A broad, largely nonpolar sheet edged with charged side chains poses an awkward chemical problem: a binder must cover the greasy middle closely while giving the polar rim acceptable substitutes for water. The target here, a YybH family protein from Pseudoteredinibacter, presented such a surface to a 92-residue minibinder. All structures and binding effects described here were computed, not measured.

Target sequence: MKMLKMITISAMTFLLGSSLAFAELTLHQTIDKHNNVLAEAIMQGDIERLSDSHAYTDDAYVYAPSTPTVHGKENIREFWEGVIQAGAKHVSLEIHDVHNSGELAYAVGTLRFVDTSGQASDSRYLLVFKKDGEQWKLHLDMWTPSVTSK

Starting binder: SFFFFFLSDFEQELFFEVLVFFAEWYMENGMSSDDVEDLPEKAYEFSNKFAGGEDTFDFELDGKKFRATLENVEFDEDGDPEDLELKFEEIN

The binder's first helix lay across target Y106, L126 and M142, with its own E13 and E17 forming salt bridges to target R124. Its second helix reached target L104 and K130, and its N-terminal loop ran along target Y63 to T69. Each mutant was built on, and compared with, the current lead, initially this starting design.

For the mutant combining S1M, F4Y, F16L and A23I, predicted affinity rose sharply. Binder Y4 kept the phenylalanine's contacts, added target P65 and hydrogen-bonded to the backbone of target W143. Binder I23 reached beyond target Y106 to V128, L16 covered the same patch as F16, and M1 gave up a backbone hydrogen bond to target T69. The new polar bond and fuller nonpolar packing plausibly helped, but the pose shifted and no replacement was isolated. This mutant became the current lead.

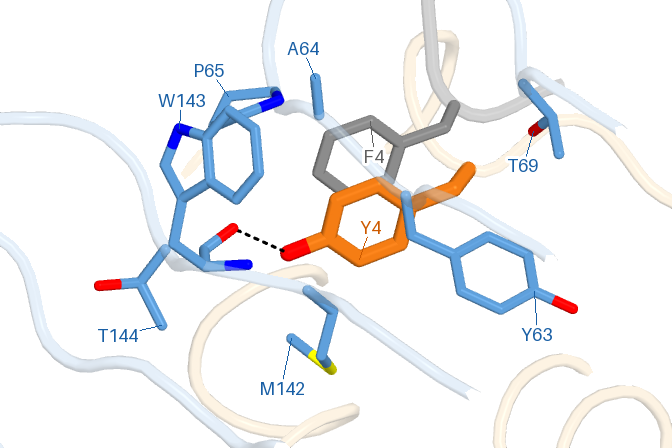
F4Y is shown with the old side chain in gray, the new one in orange, and target residues including Y63, P65, M142 and W143 in blue. Each close-up shows one of several predicted models, with close polar atoms joined by dashes; the text goes by what most predictions agree on, which may be fewer bonds.

F5H and Q12L were modeled together and appeared to impair binding severely. In the first helix, L12 still touched target P65 and P145 but could not reproduce glutamine's hydrogen bond to the P65 backbone. Binder H5 exchanged packing along target S66 to P68 for backbone bonds to T69. The pose moved, and binder F2 and Y4 left target Y63, suggesting a disturbance of the wider loop. Neither replacement was kept.

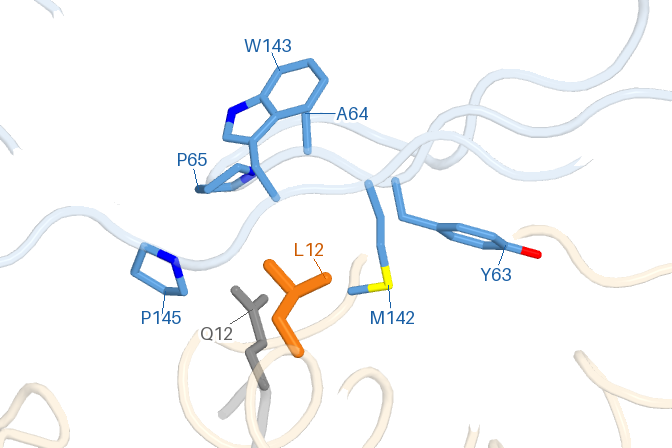
Q12L is shown near target P65, W143 and P145.

The mutant with L16Y and M27V probably bound better, according to the model. Binder Y16 retained the patch formed by target R124, Y125, L126, M142 and T144, and added a hydrogen bond to the Y125 backbone. Tyrosine can suit such a spot by pairing a flat ring with a polar tip. Farther along the helix, V27 kept most of methionine's neighbors but lost the contact with target S101. The pose shifted, and the two effects could not be separated. Both replacements entered the current lead.

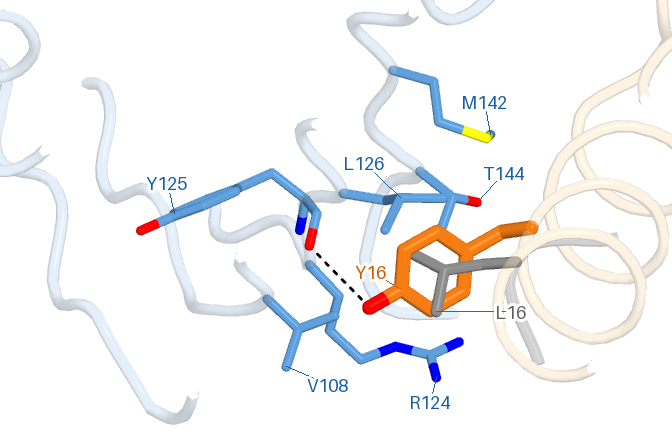
L16Y is shown among target R124, Y125, L126, M142 and T144.

Computed binding by the E13K mutant resembled that of the current lead. Reversing this first-helix charge removed the salt bridge to target R124 and left lysine only grazing target T144, P145 and V147. New packing elsewhere, including binder D9 and Q12 against target P145, may have compensated, or the salt bridge may have been worth little. E13 stayed.

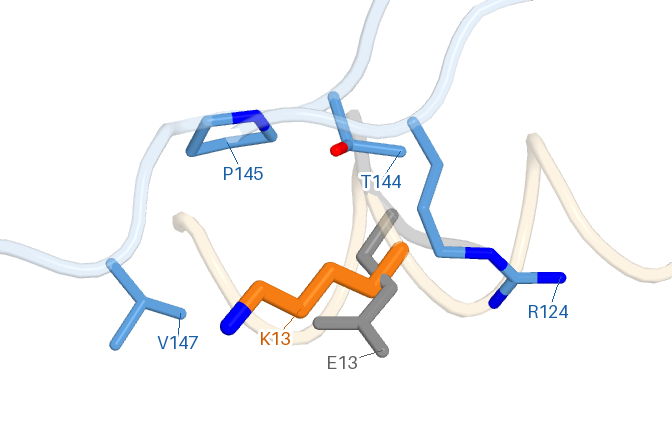
E13K is shown beside target R124, T144, P145 and V147.

When I23K and E37N were tried, binding dropped steeply in the model. Binder I23 had rested on target Y106 and V128, while E37 had paired with target K130 and hydrogen-bonded to H139. The mutant could not be placed reliably, so its contacts were unknown. Putting a charge on a nonpolar patch and removing a salt bridge were both plausible costs. The pair was discarded.

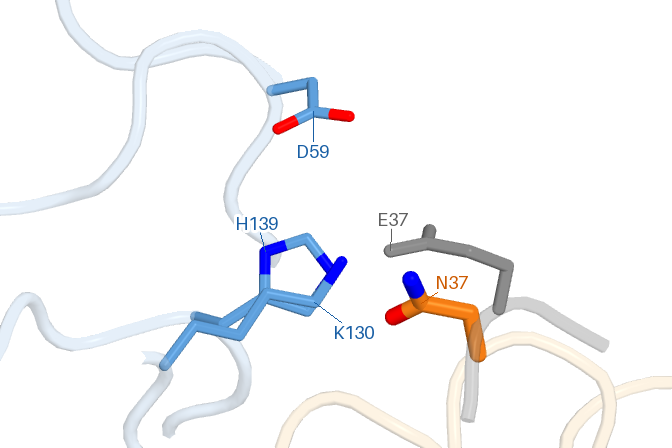
E37N is shown near target D59, K130 and H139, with the mutant laid onto the earlier design's pose.

Once L7Y, E13I, Y16W and D83A were introduced, the binder was predicted to hold the target more loosely. Binder W16 covered the same residues as tyrosine but lacked its bond to the target Y125 backbone, and I13 could not pair with target R124. In the binder's loops, Y7 found no lasting partner and A83 touched target T148. Since E13K had been tolerated, the lost bond at position 16 was a reasonable, unproven suspect. The current lead was retained.

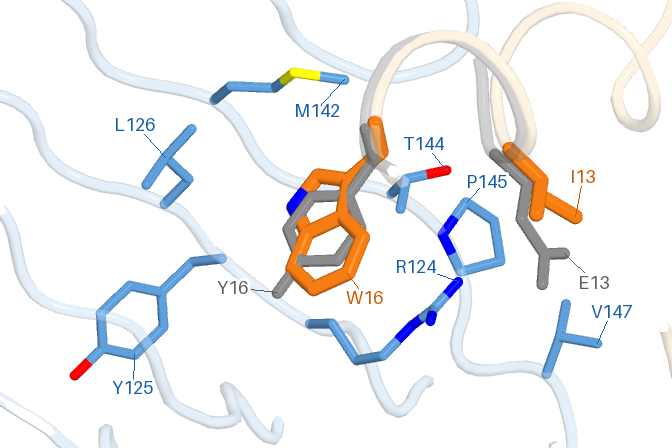
Y16W and E13I are shown with target R124, Y125, L126, M142 and V147.

With L7R and V20A, predicted affinity fell far below that of the current lead. In the first helix, V20 had sat against target V108 and L126, whereas alanine scarcely reached L126. Binder L7 had only brushed target S66, and arginine made no stable contact. Lost hydrophobic packing at position 20 was the simpler explanation, although an effect on the loop remained possible. Neither change was carried forward.

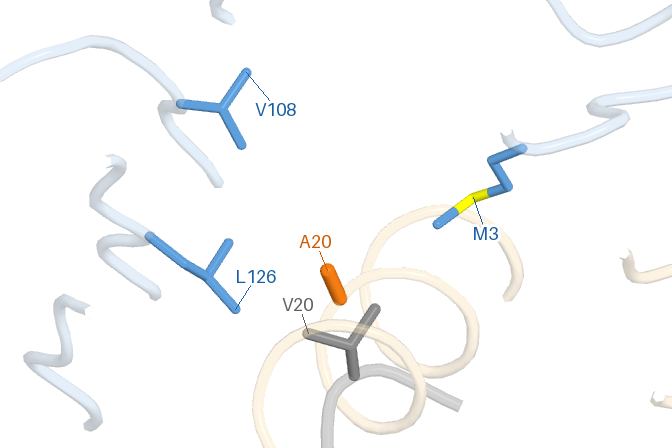
V20A is shown with target M3, V108 and L126.

The next mutant modeled carried F15Y, I23A, V27M and E37D, and it appeared to weaken binding greatly. Binder A23 lost isoleucine's hold on target Y106 and V128, and Y15 kept target M142 but left Y63. Binder M27 traded target H99 and N100 for S101 and A105, while D37 preserved glutamate's partners. Thinner packing along the first helix was a likely cause, and the set was dropped.

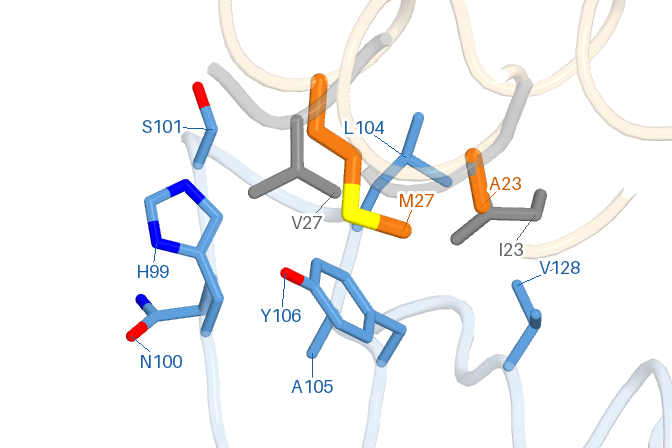
V27M and I23A are shown against target H99, N100, L104, Y106 and V128.

A mutant bearing L7Y, Q12K, I23F and E82R probably bound much worse, by the prediction. Binder F23 spread onto target L126 and L140, but the pose changed and Y16 came away from target Y125, L126 and M142. Binder K12 lost the bonds that glutamine made in the current lead to the backbones of target Y63 and W143, while binder Y7 and R82 had no regular partners. Either the bulky ring or the lysine could have displaced the helix. None of these replacements was kept.

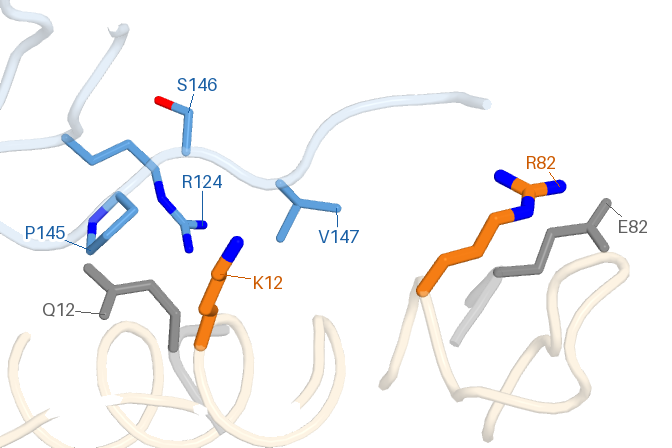
Q12K and E82R are shown near target R124, P145, S146 and V147, with the old binder laid onto the new pose.

Predicted binding by the E85D mutant was close to that of the current lead. Neither acid at this binder strand position engaged the target consistently, so shortening the side chain presumably mattered little. Binder Y16 lost its contact with target L126 without evident cost. E85 remained.

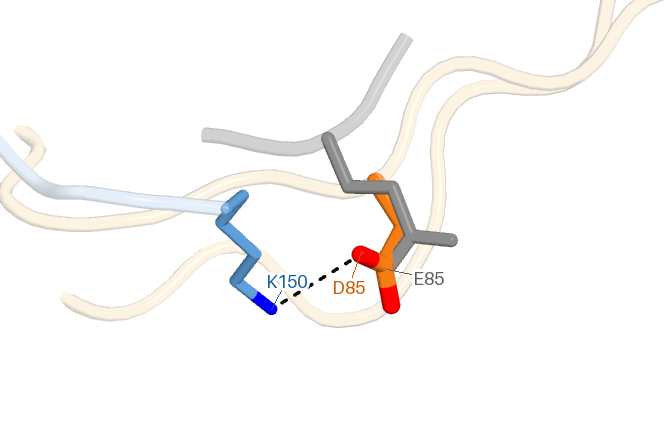
E85D is shown with target K150.

L19W was tried alone, and modeled binding dropped. Leucine in the first helix had touched target L126, and tryptophan extended to V128, L140 and M142 as well. However, binder V20 left target V108, binder P40 left target Y63, and binder E37 lost its bond to target H139. The large ring may have wedged the surfaces apart, gaining contacts at its neighbors' expense. L19 was retained.

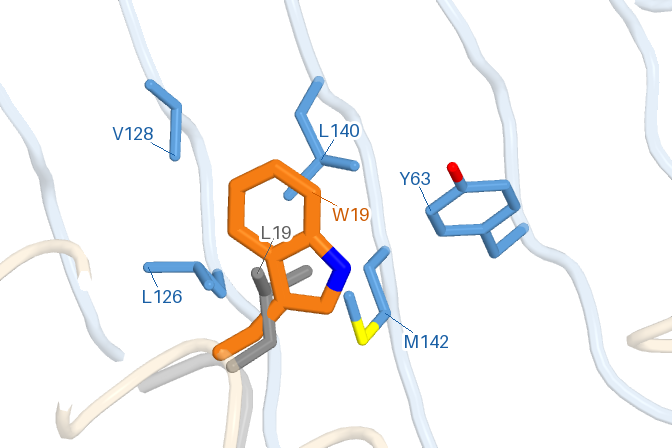
L19W is shown among target Y63, L126, V128, L140 and M142.

Once Y4F was in place, the binder was expected to bind about as before. In this lead's model, loop residue Y4 lay against target T69, rather than bonding to W143 as it had earlier, and phenylalanine merely skimmed T69. The hydroxyl therefore seemed dispensable in this setting. The current lead kept Y4.

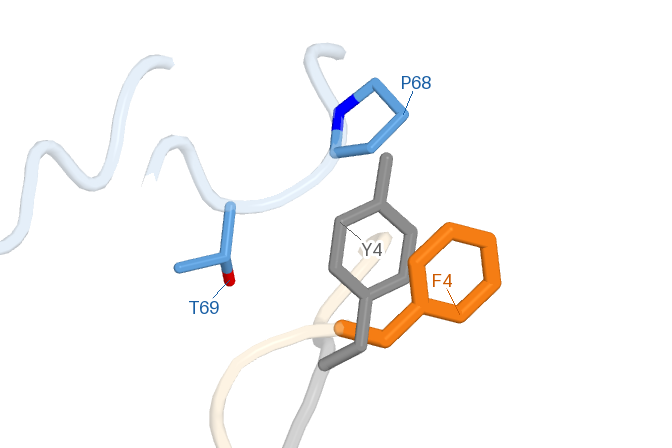
Y4F is shown beside target P68 and T69.

For the mutant with V20Y, I23M, S33M and D83Y, computed affinity fell. Binder Y20 added target Y106, binder M33 added target L104, and M23 and Y83 kept their predecessors' partners. Yet binder V27 lost target L104, and the second helix lost its contacts with target H139 and Y63, as it had with L19W. Extra bulk may again have prevented close seating, though no single replacement could be blamed. The mutant was set aside.

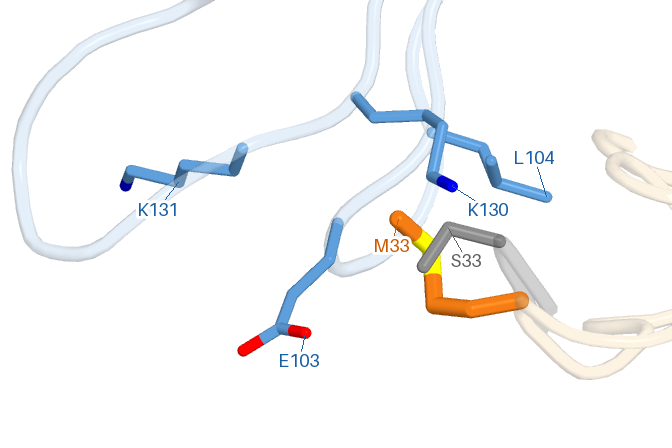
S33M is shown with target E103, L104, K130 and K131.

Modeled together, F5S, V27A, S33P and N48I appeared to leave binding about the same. Binder A27 kept target Y106 and gained a backbone bond to S101, but no longer reached H99, N100 or L104. Binder S5 moved from target Y63 and T69 to S66 and T67, binder P33 added target L104, and I48 stayed clear of the interface. Gains may have offset losses, and the current lead stood.

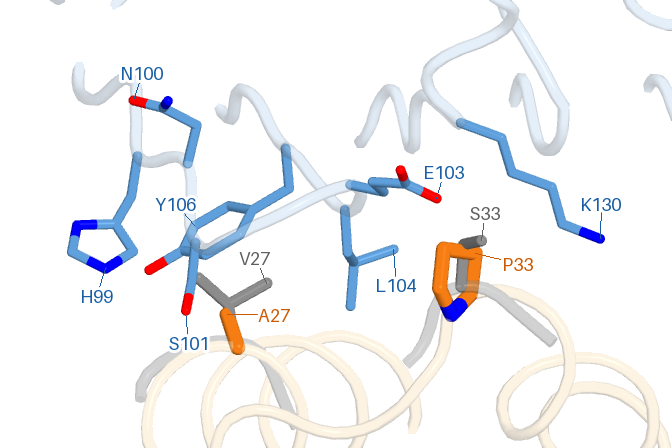
V27A and S33P are shown near target H99, S101, L104, Y106 and K130.

The mutant with Y4S and L7A probably bound worse, the model indicated. Binder S4 touched target P68 in place of T69, A7 lost leucine's faint contact with target S66, and binder F3 moved onto target Y63 and T69. These contacts did not clearly explain the decline, although shrinking both side chains may have loosened the loop. Neither was adopted.

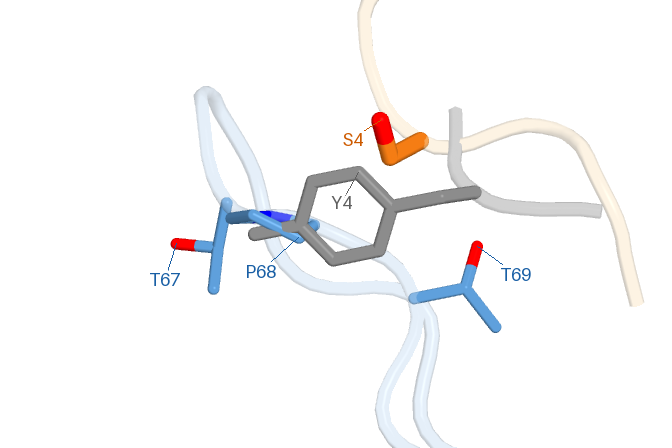
Y4S is shown near target T67, P68 and T69, with the old binder laid onto the new pose.

Modeled binding by the Y4L mutant roughly matched that of the current lead. Leucine gave up tyrosine's contact with target T69 and found no lasting substitute. As with Y4F, binder V20 also slipped off target V108 without clear penalty. Position 4 apparently did not require an aromatic ring here, but Y4 stayed.

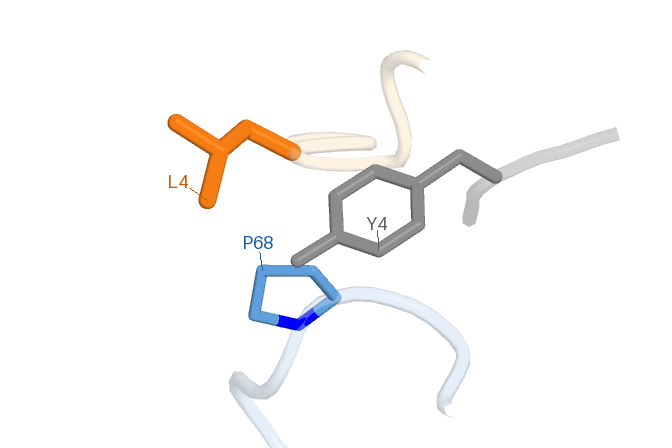
Y4L is shown beside target P68, with the old binder laid onto the new pose.

When L84Y was tried, binding rose in the model. Leucine in this binder loop had made no persistent contact, and tyrosine only brushed target R124. Binder D9 and Q12 gained packing on target P145, while binder E13 left target V147. So light a touch hardly explained the gain, which may have come indirectly through the seating of the first helix. L84Y joined the current lead.

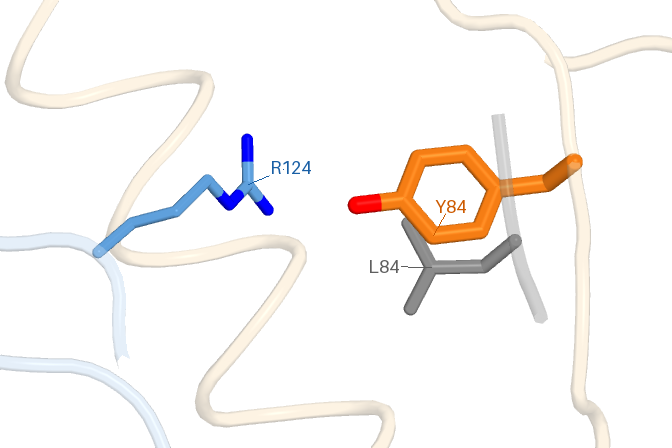
L84Y is shown with target R124.

With S33P introduced alone, the binder was predicted to hold the target much as before. Proline in the second helix met target E103, L104 and K130, just as serine did in this lead, although the pose shifted. Proline is often tolerated near the start of a helix, which may have applied here. S33 was retained.

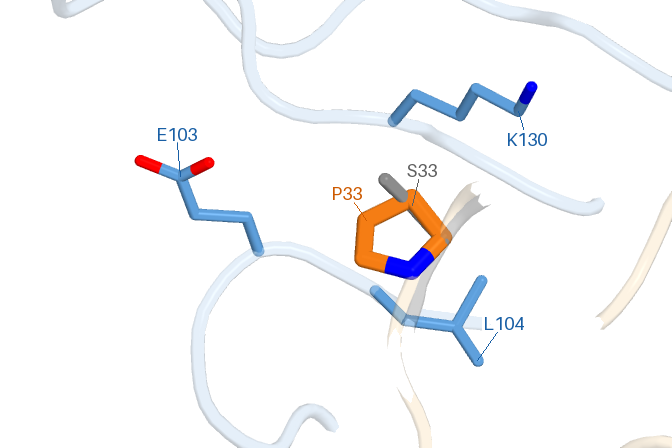
S33P is shown against target E103, L104 and K130.

The best design overall carried S1M, F4Y, F16Y, A23I, M27V and L84Y relative to the start. It was predicted to bind far better than the starting design, with a confidently modeled interface.

Final binder: MFFYFFLSDFEQELFYEVLVFFIEWYVENGMSSDDVEDLPEKAYEFSNKFAGGEDTFDFELDGKKFRATLENVEFDEDGDPEDYELKFEEIN

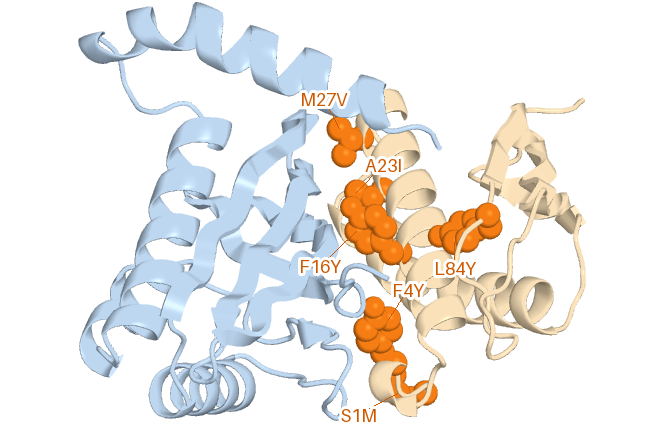
The final complex is shown with the target in pale blue, the binder in pale orange, and side chains that differ from the start as orange spheres.

The predictions favored a first helix that covered the target's sheet with medium-sized aliphatic side chains: binder L19 on target L126, binder V20 on target V108 and L126, and binder I23 on target Y106 and V128. They also favored side chains able to bond to the target's backbone, namely Y16 and Q12. At the rim, binder E17 paired with target R124 and binder E37 with target K130, while valine served at position 27. Much of this evidence came from combined replacements, and E17 was never varied; only tyrosine at position 84 improved predicted binding in isolation. Binder positions 4, 13, 33 and 85 tolerated some change.

The predictions argued against alanine at binder positions 20 and 23, a charge at 23, large rings at 19, 20 and 23, and the loss of hydrogen bonding at 12 and 16. What they favored was nonpolar side chains just large enough to fill the space, with polar partners at the edges and both helices still seated on the target.